The surface this nanobody covered on its target, a DUF5334 family protein from Campylobacter fetus, was mostly a face of beta strands, with glutamates and arginines lying among tyrosine rings and aliphatic side chains. Every structure and every effect on binding here came from a computational prediction, and none was measured.

Target sequence: MNRIIFFIIFISINIYAWGGYDYNSGSYIEIEKGNLVRSGRDIEIYDYENKSHRQVEVQSVRSLGGGKTEVEIYDHDSGEYRILEMQR

Starting nanobody: QVQLQESGGGLVQAGGSLRLSCAASGSINRVSIMGWYRQAPGKQRELLASISSEGNPQYADSVKDRFTISRDNAKNTVYLQINSLKPEDTAVYYCNSEIRDSSDNLGKYWGQGTQVTVSS

Modelled complex:
């Protein structure tokens, strides 16, 4: 009696994050899927330099062409506005 | 070339008021964030207030009840109204802005500063 061993490969559906840079620090950052990137919305970003999530408020979103988007944010922890340059 | 120029500083008596202005000029595509800092002798430069491209202000807790930031986007100018001035407010006041120039390069720019001196 032969047993057939099935390897079940769980394909993790990677939620593609929207990657870019914090202009001030030069840090690579990601905006994870599930965030509504629109003026007045709080979103969560991941900062790869500090290996931490940050809660920020979107101030404006502006297309620059070539798949680039300028996202102006307010960082509640630092009390500073920052510019993210995002790339699709 | 892009530059920022402050004006409106000077000597004022304690309890008085000043309105500082800072205008951006040059080969500008878009002026985004604008802000005001100050630096007293022997102290670190401190952020006082900033204003988003949409006109939303933020303030340092130390000044939020006395200072008001505003902007006029048609003139690429930011203002700081500073009221109830105290001798401790004596400093050089700097404006700062993040500006996308006409070559589409984003840069962070500083003015040369304007002196505010508060006498008793």
């Amino acid at each position: 009696m032969n047993r057939i061993i099935f390897f079940i490969i769980f394909i993790s559906i990677n939620i593609y994050a929207w990657g870019g840079y914090d202009y001030n620090s030069g840090s690579y950052i990601e905006i994870e899927k599930g965030n509504l990137v629109r003026s007045g919305r709080d979103i969560e970003i991941y900062d790869y330099e500090n290996k931490s999530h940050r809660q920020v408020e979107v101030q404006s979103v502006r297309s620059l062409g070539g798949g680039k988007t300028e996202v102006e944010i307010y960082d509640h922890d630092s009390g500073e506005y920052r510019i993210l340059e995002m790339q699709r | 070339q892009v530059q920022l120029q402050e004006s409106g500083g000077g000597l004022v008596q304690a309890g008085g008021s000043l309105r500082l202005s800072c205008a951006a000029s040059g080969s500008i595509n878009r002026v985004s964030i604008m802000g005001w800092y100050r630096q007293a002798p022997g102290k670190q430069r401190e952020l006082l207030a900033s204003i988003s491209s949409e006109g939303n202000p933020q303030y340092a807790d130390s000044v939020k009840d006395r200072f008001t930031i505003s902007r006029d986007n048609a003139k690429n100018t930011v203002y700081l109204q500073i009221n109830s001035l105290k001798p401790e407010d004596t400093a050089v006041y700097y404006c700062n802005s993040e500006i996308r120039d006409s070559s589409d390069n984003l840069g962070k720019y500083w003015g040369q500063g304007t002196q505010v001196t508060v006498s008793s």

Numbering runs sequentially along each chain, without an antibody numbering scheme. Each mutant was built on and compared with the reference, meaning the best design up to that point, initially the starting nanobody.

The first mutation was S52K in CDR2, where the serine rested against the target's Gln59 and Tyr81. This mutant was predicted to be a much weaker binder than the reference. It had no reliable docked position, and a long, charged lysine may simply not have fitted there.

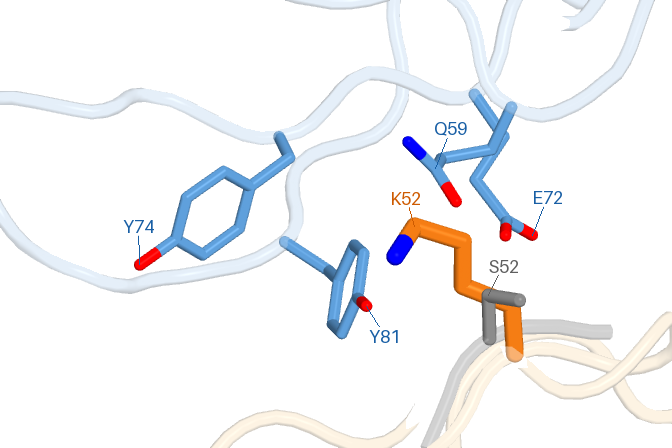
S52K laid onto the earlier design's pose near Gln59, Glu72, Tyr74 and Tyr81, with the old side chain gray, the new one orange and target residues blue. Here and below, any dashes link polar atoms that lie close in one sampled model; a bond that most other predictions lack is treated as absent in the text.

S50N changed another CDR2 serine that lay against the target's Tyr81. Its computed effect on binding was unfavorable. The placement of the nanobody became uncertain, perhaps because even an asparagine crowded the ring.

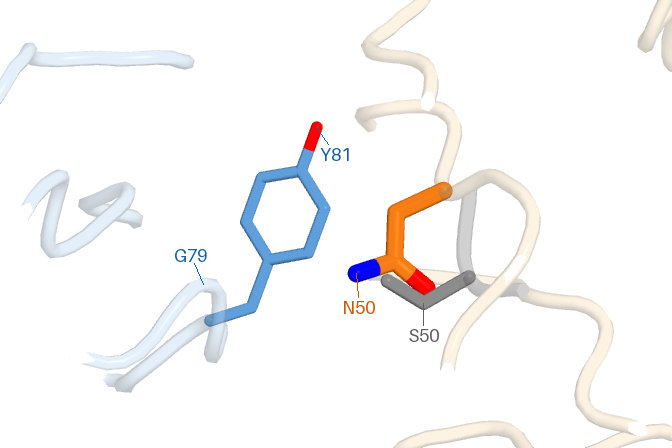
S50N with the target's Gly79 and Tyr81.

Q58R and K108N came together. Gln58 in CDR2 hydrogen-bonded to the target's Tyr74 and packed against both Tyr74 and Tyr81, while Lys108 in CDR3 only grazed its Tyr23 and Asn24. The pair was predicted to destabilize the complex severely. No dependable arrangement emerged, and the loss could not be assigned to either mutation.

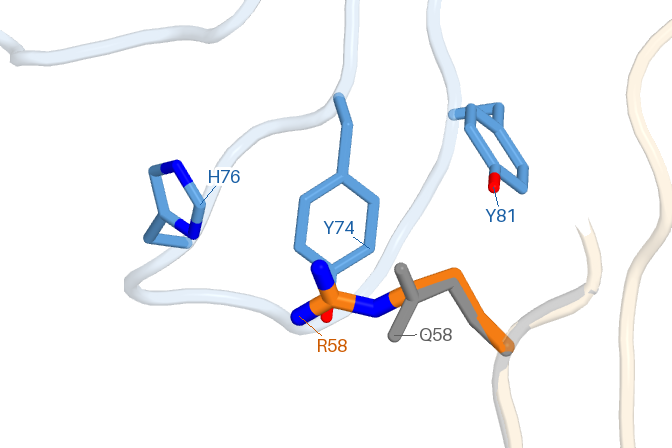
Q58R laid onto the earlier design's pose, beside the target's Tyr74, His76 and Tyr81.

S32N altered a CDR1 serine that hardly reached the target's Glu70, Glu72 and Ile83. The predicted affinity declined. With the docking unsettled, I could only guess that a polar amide was a poor neighbor for the isoleucine.

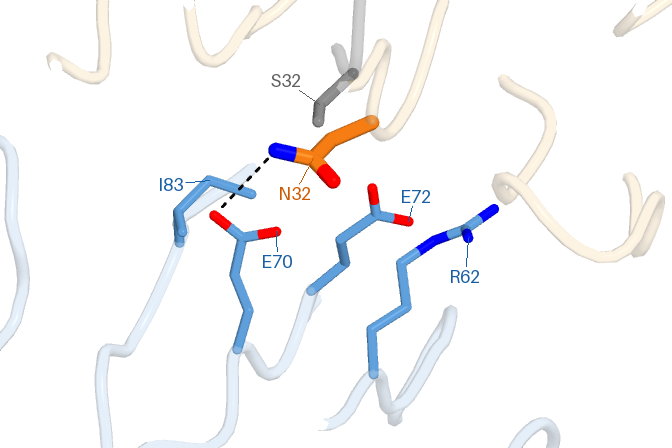
S32N among the target's Arg62, Glu70, Glu72 and Ile83.

S32L replaced that same loosely engaged serine with leucine. This mutant was modelled as a stronger binder and became the reference. Leu32 packed against the target's Glu70 and Ile83. Leucine and asparagine are similar in size, so the benefit probably came from putting a nonpolar surface against the isoleucine and the glutamate's carbon stem.

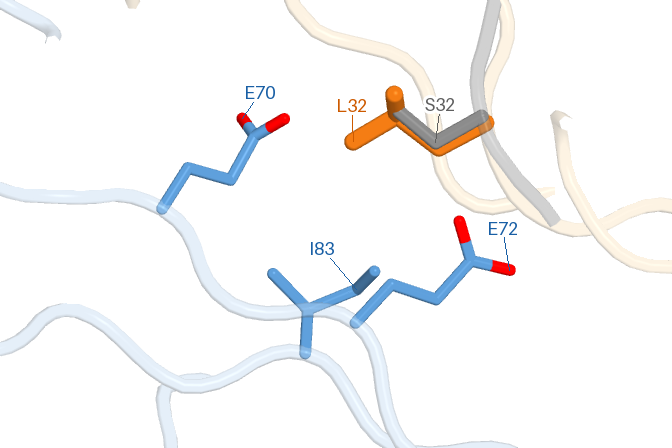
S32L with the target's Glu70, Glu72 and Ile83.

R100L removed a CDR3 arginine that lay along the target's Leu64 and formed salt bridges with its Glu70 and Glu85. The predicted effect was strongly unfavorable. The nanobody no longer docked convincingly, likely because leucine could offer a greasy surface to Leu64 but no charge to the two carboxylates.

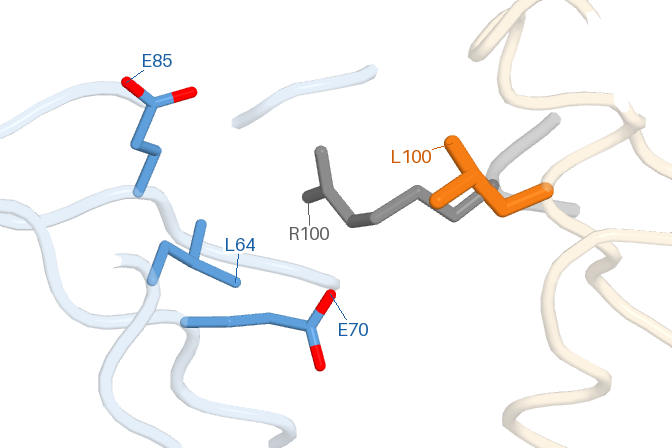
R100L with the target's Leu64, Glu70 and Glu85.

The next mutant combined L32K with Q58R. Leu32 sat against the target's Glu70 and Ile83, and Gln58 against its Tyr74 and Tyr81. In the model, this greatly destabilized the complex and left the binding geometry unresolved. Lysine might have forfeited the leucine's packing, but Q58R had now appeared in two poor mutants and was also a suspect.

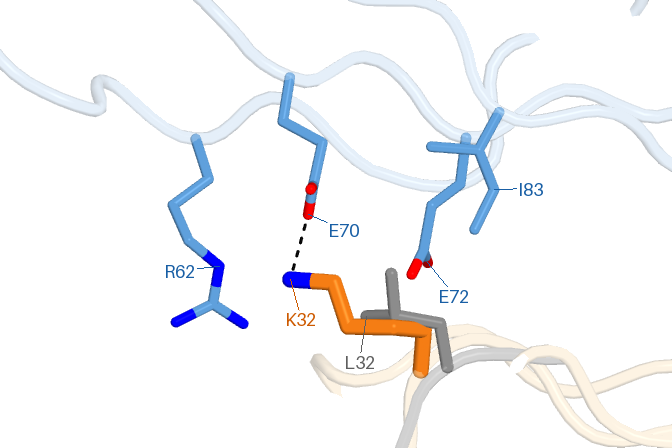
L32K among the target's Arg62, Glu70, Glu72 and Ile83.

N56D was paired with R100I. Asn56 in CDR2 hydrogen-bonded to the target's Gln59 and made a backbone hydrogen bond with Tyr81, while Arg100 bridged Glu70 and Glu85. The computed affinity fell sharply, and there was no trustworthy complex to inspect. Losing the arginine could have been enough, so this said little about aspartate at 56.

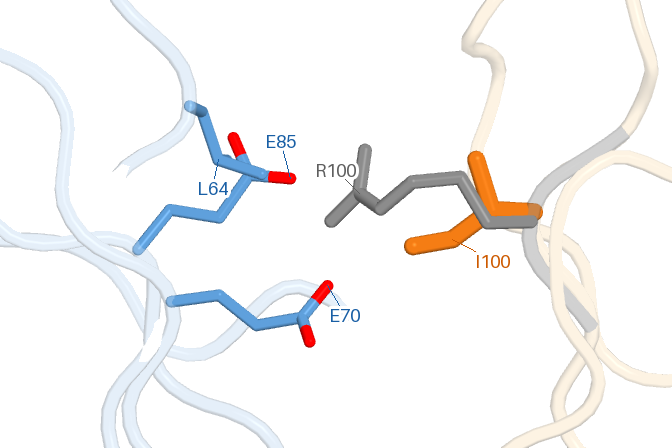
R100I laid onto the earlier design's pose, near the target's Leu64, Glu70 and Glu85.

S52R and P57L changed two CDR2 residues, the serine against the target's Gln59 and Tyr81 and a proline that just brushed Tyr81. This mutant was expected to bind far more weakly than the reference. Its orientation on the target was uncertain. The result echoed S52K and suggested little room at 52, although replacing the proline could also have disturbed the loop.

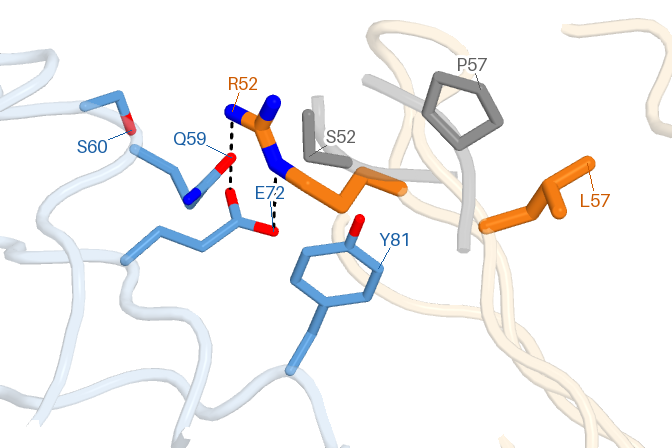
S52R and P57L with the target's Gln59, Ser60, Glu72 and Tyr81.

I33M changed a CDR1 isoleucine that packed against the target's Tyr81, Arg82 and Ile83. The predicted effect on binding was essentially neutral, so the isoleucine stayed. Methionine kept only the Tyr81 packing and added a backbone hydrogen bond with Glu72. Elsewhere, the binder's Arg30 and Gln58 gained hydrogen bonds to the target's Ser60 and Tyr74 respectively, while the binder's Glu54 came off Ser60. The gains and losses apparently balanced.

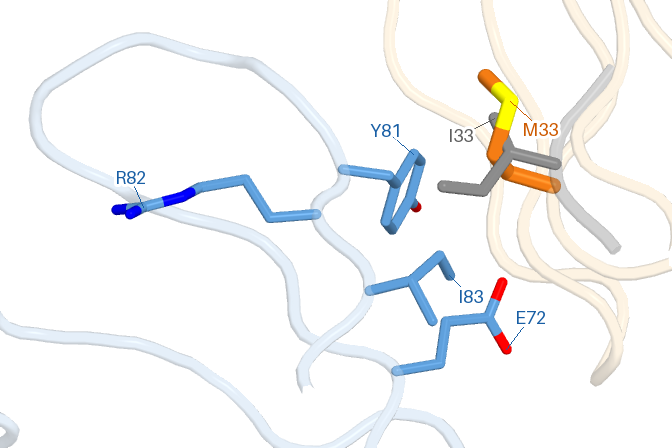
I33M with the target's Glu72, Tyr81, Arg82 and Ile83.

R30E came with N56H. Arg30 in CDR1 formed a salt bridge with the target's Glu70 but also lay against the like-charged Arg62, and Asn56 bonded to Gln59 and Tyr81. Together the mutations were predicted to destabilize the complex. Glu30 paired with Arg62 and the binder's Lys108 gained a hydrogen bond to the target's Asn24, but the Glu70 bridge went, and His56 kept only the backbone bond with Tyr81. The binder's Leu32, Ser50 and Ser52 also lost packing on Glu70, Tyr81 and Gln59 respectively. Relieving the repulsion seemingly did not cover those combined losses.

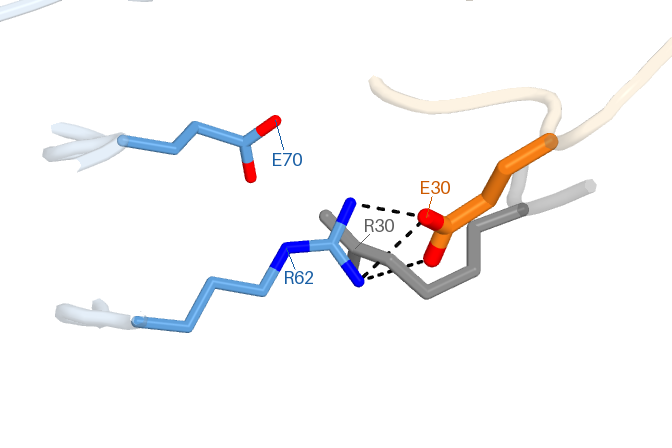
R30E with the target's Arg62 and Glu70.

G107A added a methyl group to a CDR3 glycine that scarcely met the target's Tyr23. The modelled affinity held about steady, and the mutation was not kept. Ala107 made no lasting contact, which probably explained the indifference. The binder's Asn29 and Arg30 picked up hydrogen bonds to the target's Arg62 and Ser60 respectively, while Glu54 lost its packing on Ser60.

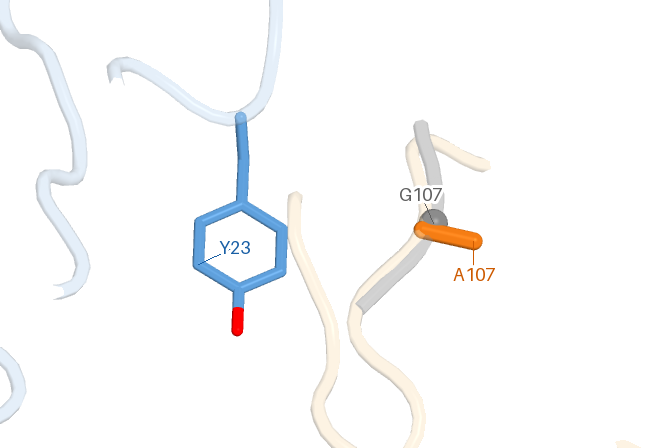
G107A beside the target's Tyr23.

R100A cut back the arginine that spanned the target's Leu64, Glu70 and Glu85. This mutant was predicted to be a far weaker binder, and it found no well-defined position. Since a small replacement fared as badly as leucine had, the likely cause was the missing charge and reach more than a clash.

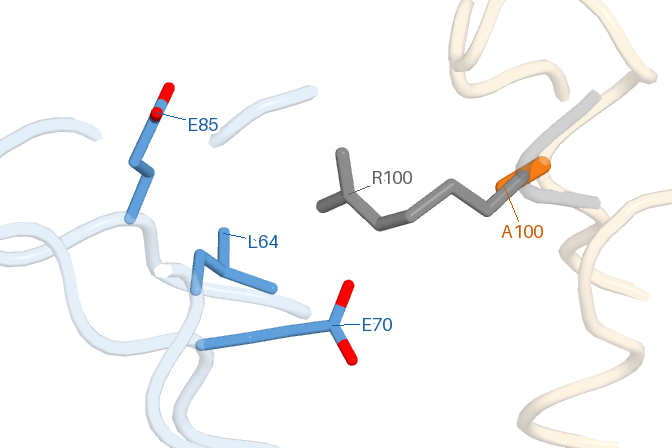
R100A with the target's Leu64, Glu70 and Glu85.

E98Q and K108N each neutralized a charge in CDR3. Glu98 had only glancing contact with the target's Asn24 and Ile83, and Lys108 with Asn24. The computed effect was favorable, and both mutations entered the reference. Gln98 packed against Asn24 and Ile83, and Asn108 both packed against Asn24 and hydrogen-bonded to it. The binder's Leu47 gained contact with the target's Glu80, and Gln58 bonded to Tyr74, while Ser50, Ser52 and Leu106 eased off Tyr81, Gln59 and Tyr23 respectively. Neutral amides may have settled against this uncharged patch more easily, though neither mutation could be credited alone. The result also pointed to Q58R as the likelier problem in its earlier pairing with K108N.

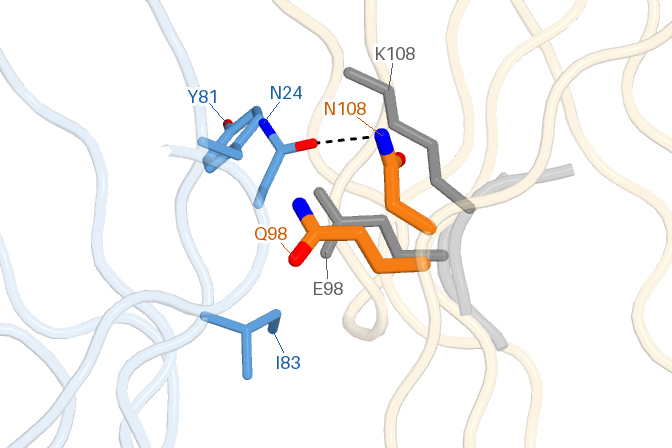
E98Q and K108N with the target's Asn24, Tyr81 and Ile83.

S50F put an aromatic ring where the serine now only skimmed the target's Tyr81. It was predicted to destabilize the complex heavily. No credible binding mode remained. Taken with S50N, this suggested that the light contact concealed very little spare room.

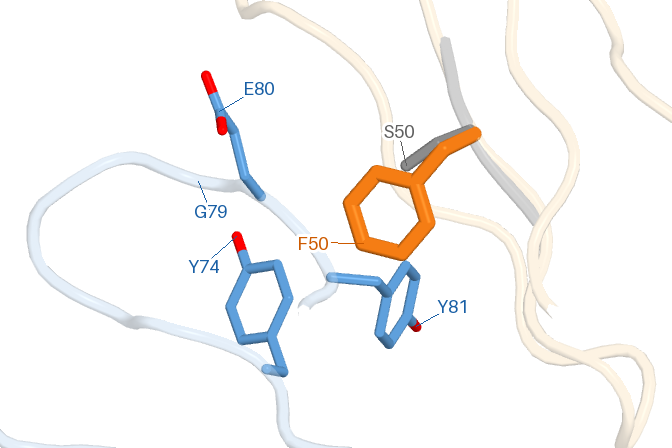
S50F laid onto the earlier design's pose, near the target's Tyr74, Gly79, Glu80 and Tyr81.

L106G removed a CDR3 side chain that packed against the target's Ile83. The expected affinity dropped steeply, and the model could not place the nanobody with any certainty. Glycine presumably uncovered part of that hydrophobic patch and may also have loosened the loop carrying Arg100.

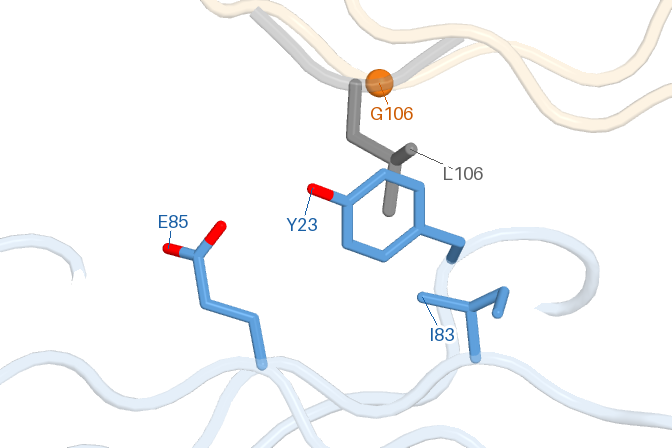
L106G with the target's Tyr23, Ile83 and Glu85.

Q58K replaced the glutamine that hydrogen-bonded to the target's Tyr74 and packed against Tyr74 and Tyr81. This mutant was predicted to bind more strongly and became the reference. Lys58 kept the packing on both rings without the hydrogen bond, and the binder's Leu47 lost contact with Glu80, so the contacts did not explain the gain. A flexible chain ending in a cation can suit aromatic rings. If arginine had caused the earlier losses at this position, its broader head was a likelier reason than its charge.

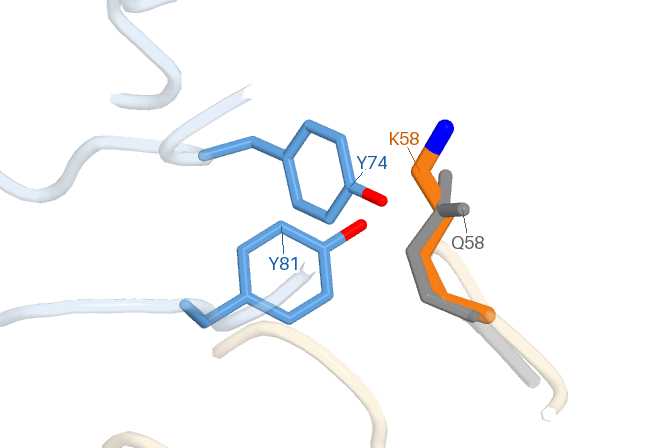
Q58K with the target's Tyr74 and Tyr81.

That mutant was the best design overall, carrying S32L, Q58K, E98Q and K108N. It was predicted to bind far better than the starting nanobody, with a confidently modelled interface.

Final nanobody: QVQLQESGGGLVQAGGSLRLSCAASGSINRVLIMGWYRQAPGKQRELLASISSEGNPKYADSVKDRFTISRDNAKNTVYLQINSLKPEDTAVYYCNSQIRDSSDNLGNYWGQGTQVTVSS

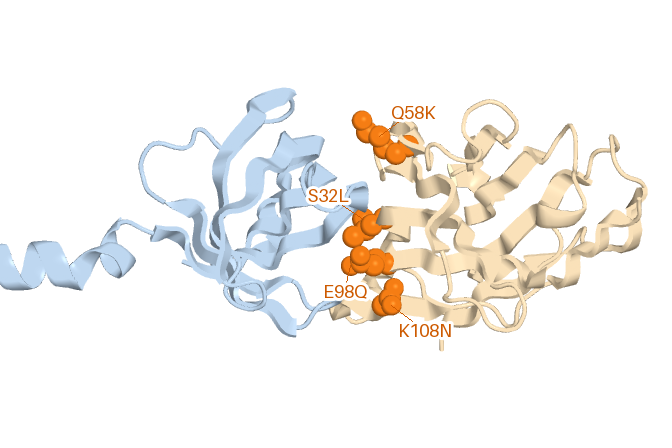
The whole final complex, with the target pale blue, the binder pale orange and the side chains that differ from the start shown as orange spheres.

For this target, the predictions favored an arginine at binder position 100 to bridge Glu70 and Glu85, and nonpolar side chains at 32, 33 and 106 around the target's Ile83. Leucine suited 32 and 106, while isoleucine and methionine did about equally well at 33. They also favored lysine at 58 against the target's Tyr74 and Tyr81, small serines at 50 and 52 near Tyr81, and neutral amides at 98 and 108, tested as a pair, facing Asn24. The binder's Arg30, Ser53 and Asn56 kept their polar links to the target's Glu70, Glu72 and Gln59 throughout the successive references, though none was changed alone.

The predictions argued against enlarging 50 or 52, putting asparagine at 32, stripping the side chain from 106, or replacing Arg100 with a nonpolar residue. Arginine at 58 and the reversal of charge at 30 also looked risky, but each was seen only alongside another mutation.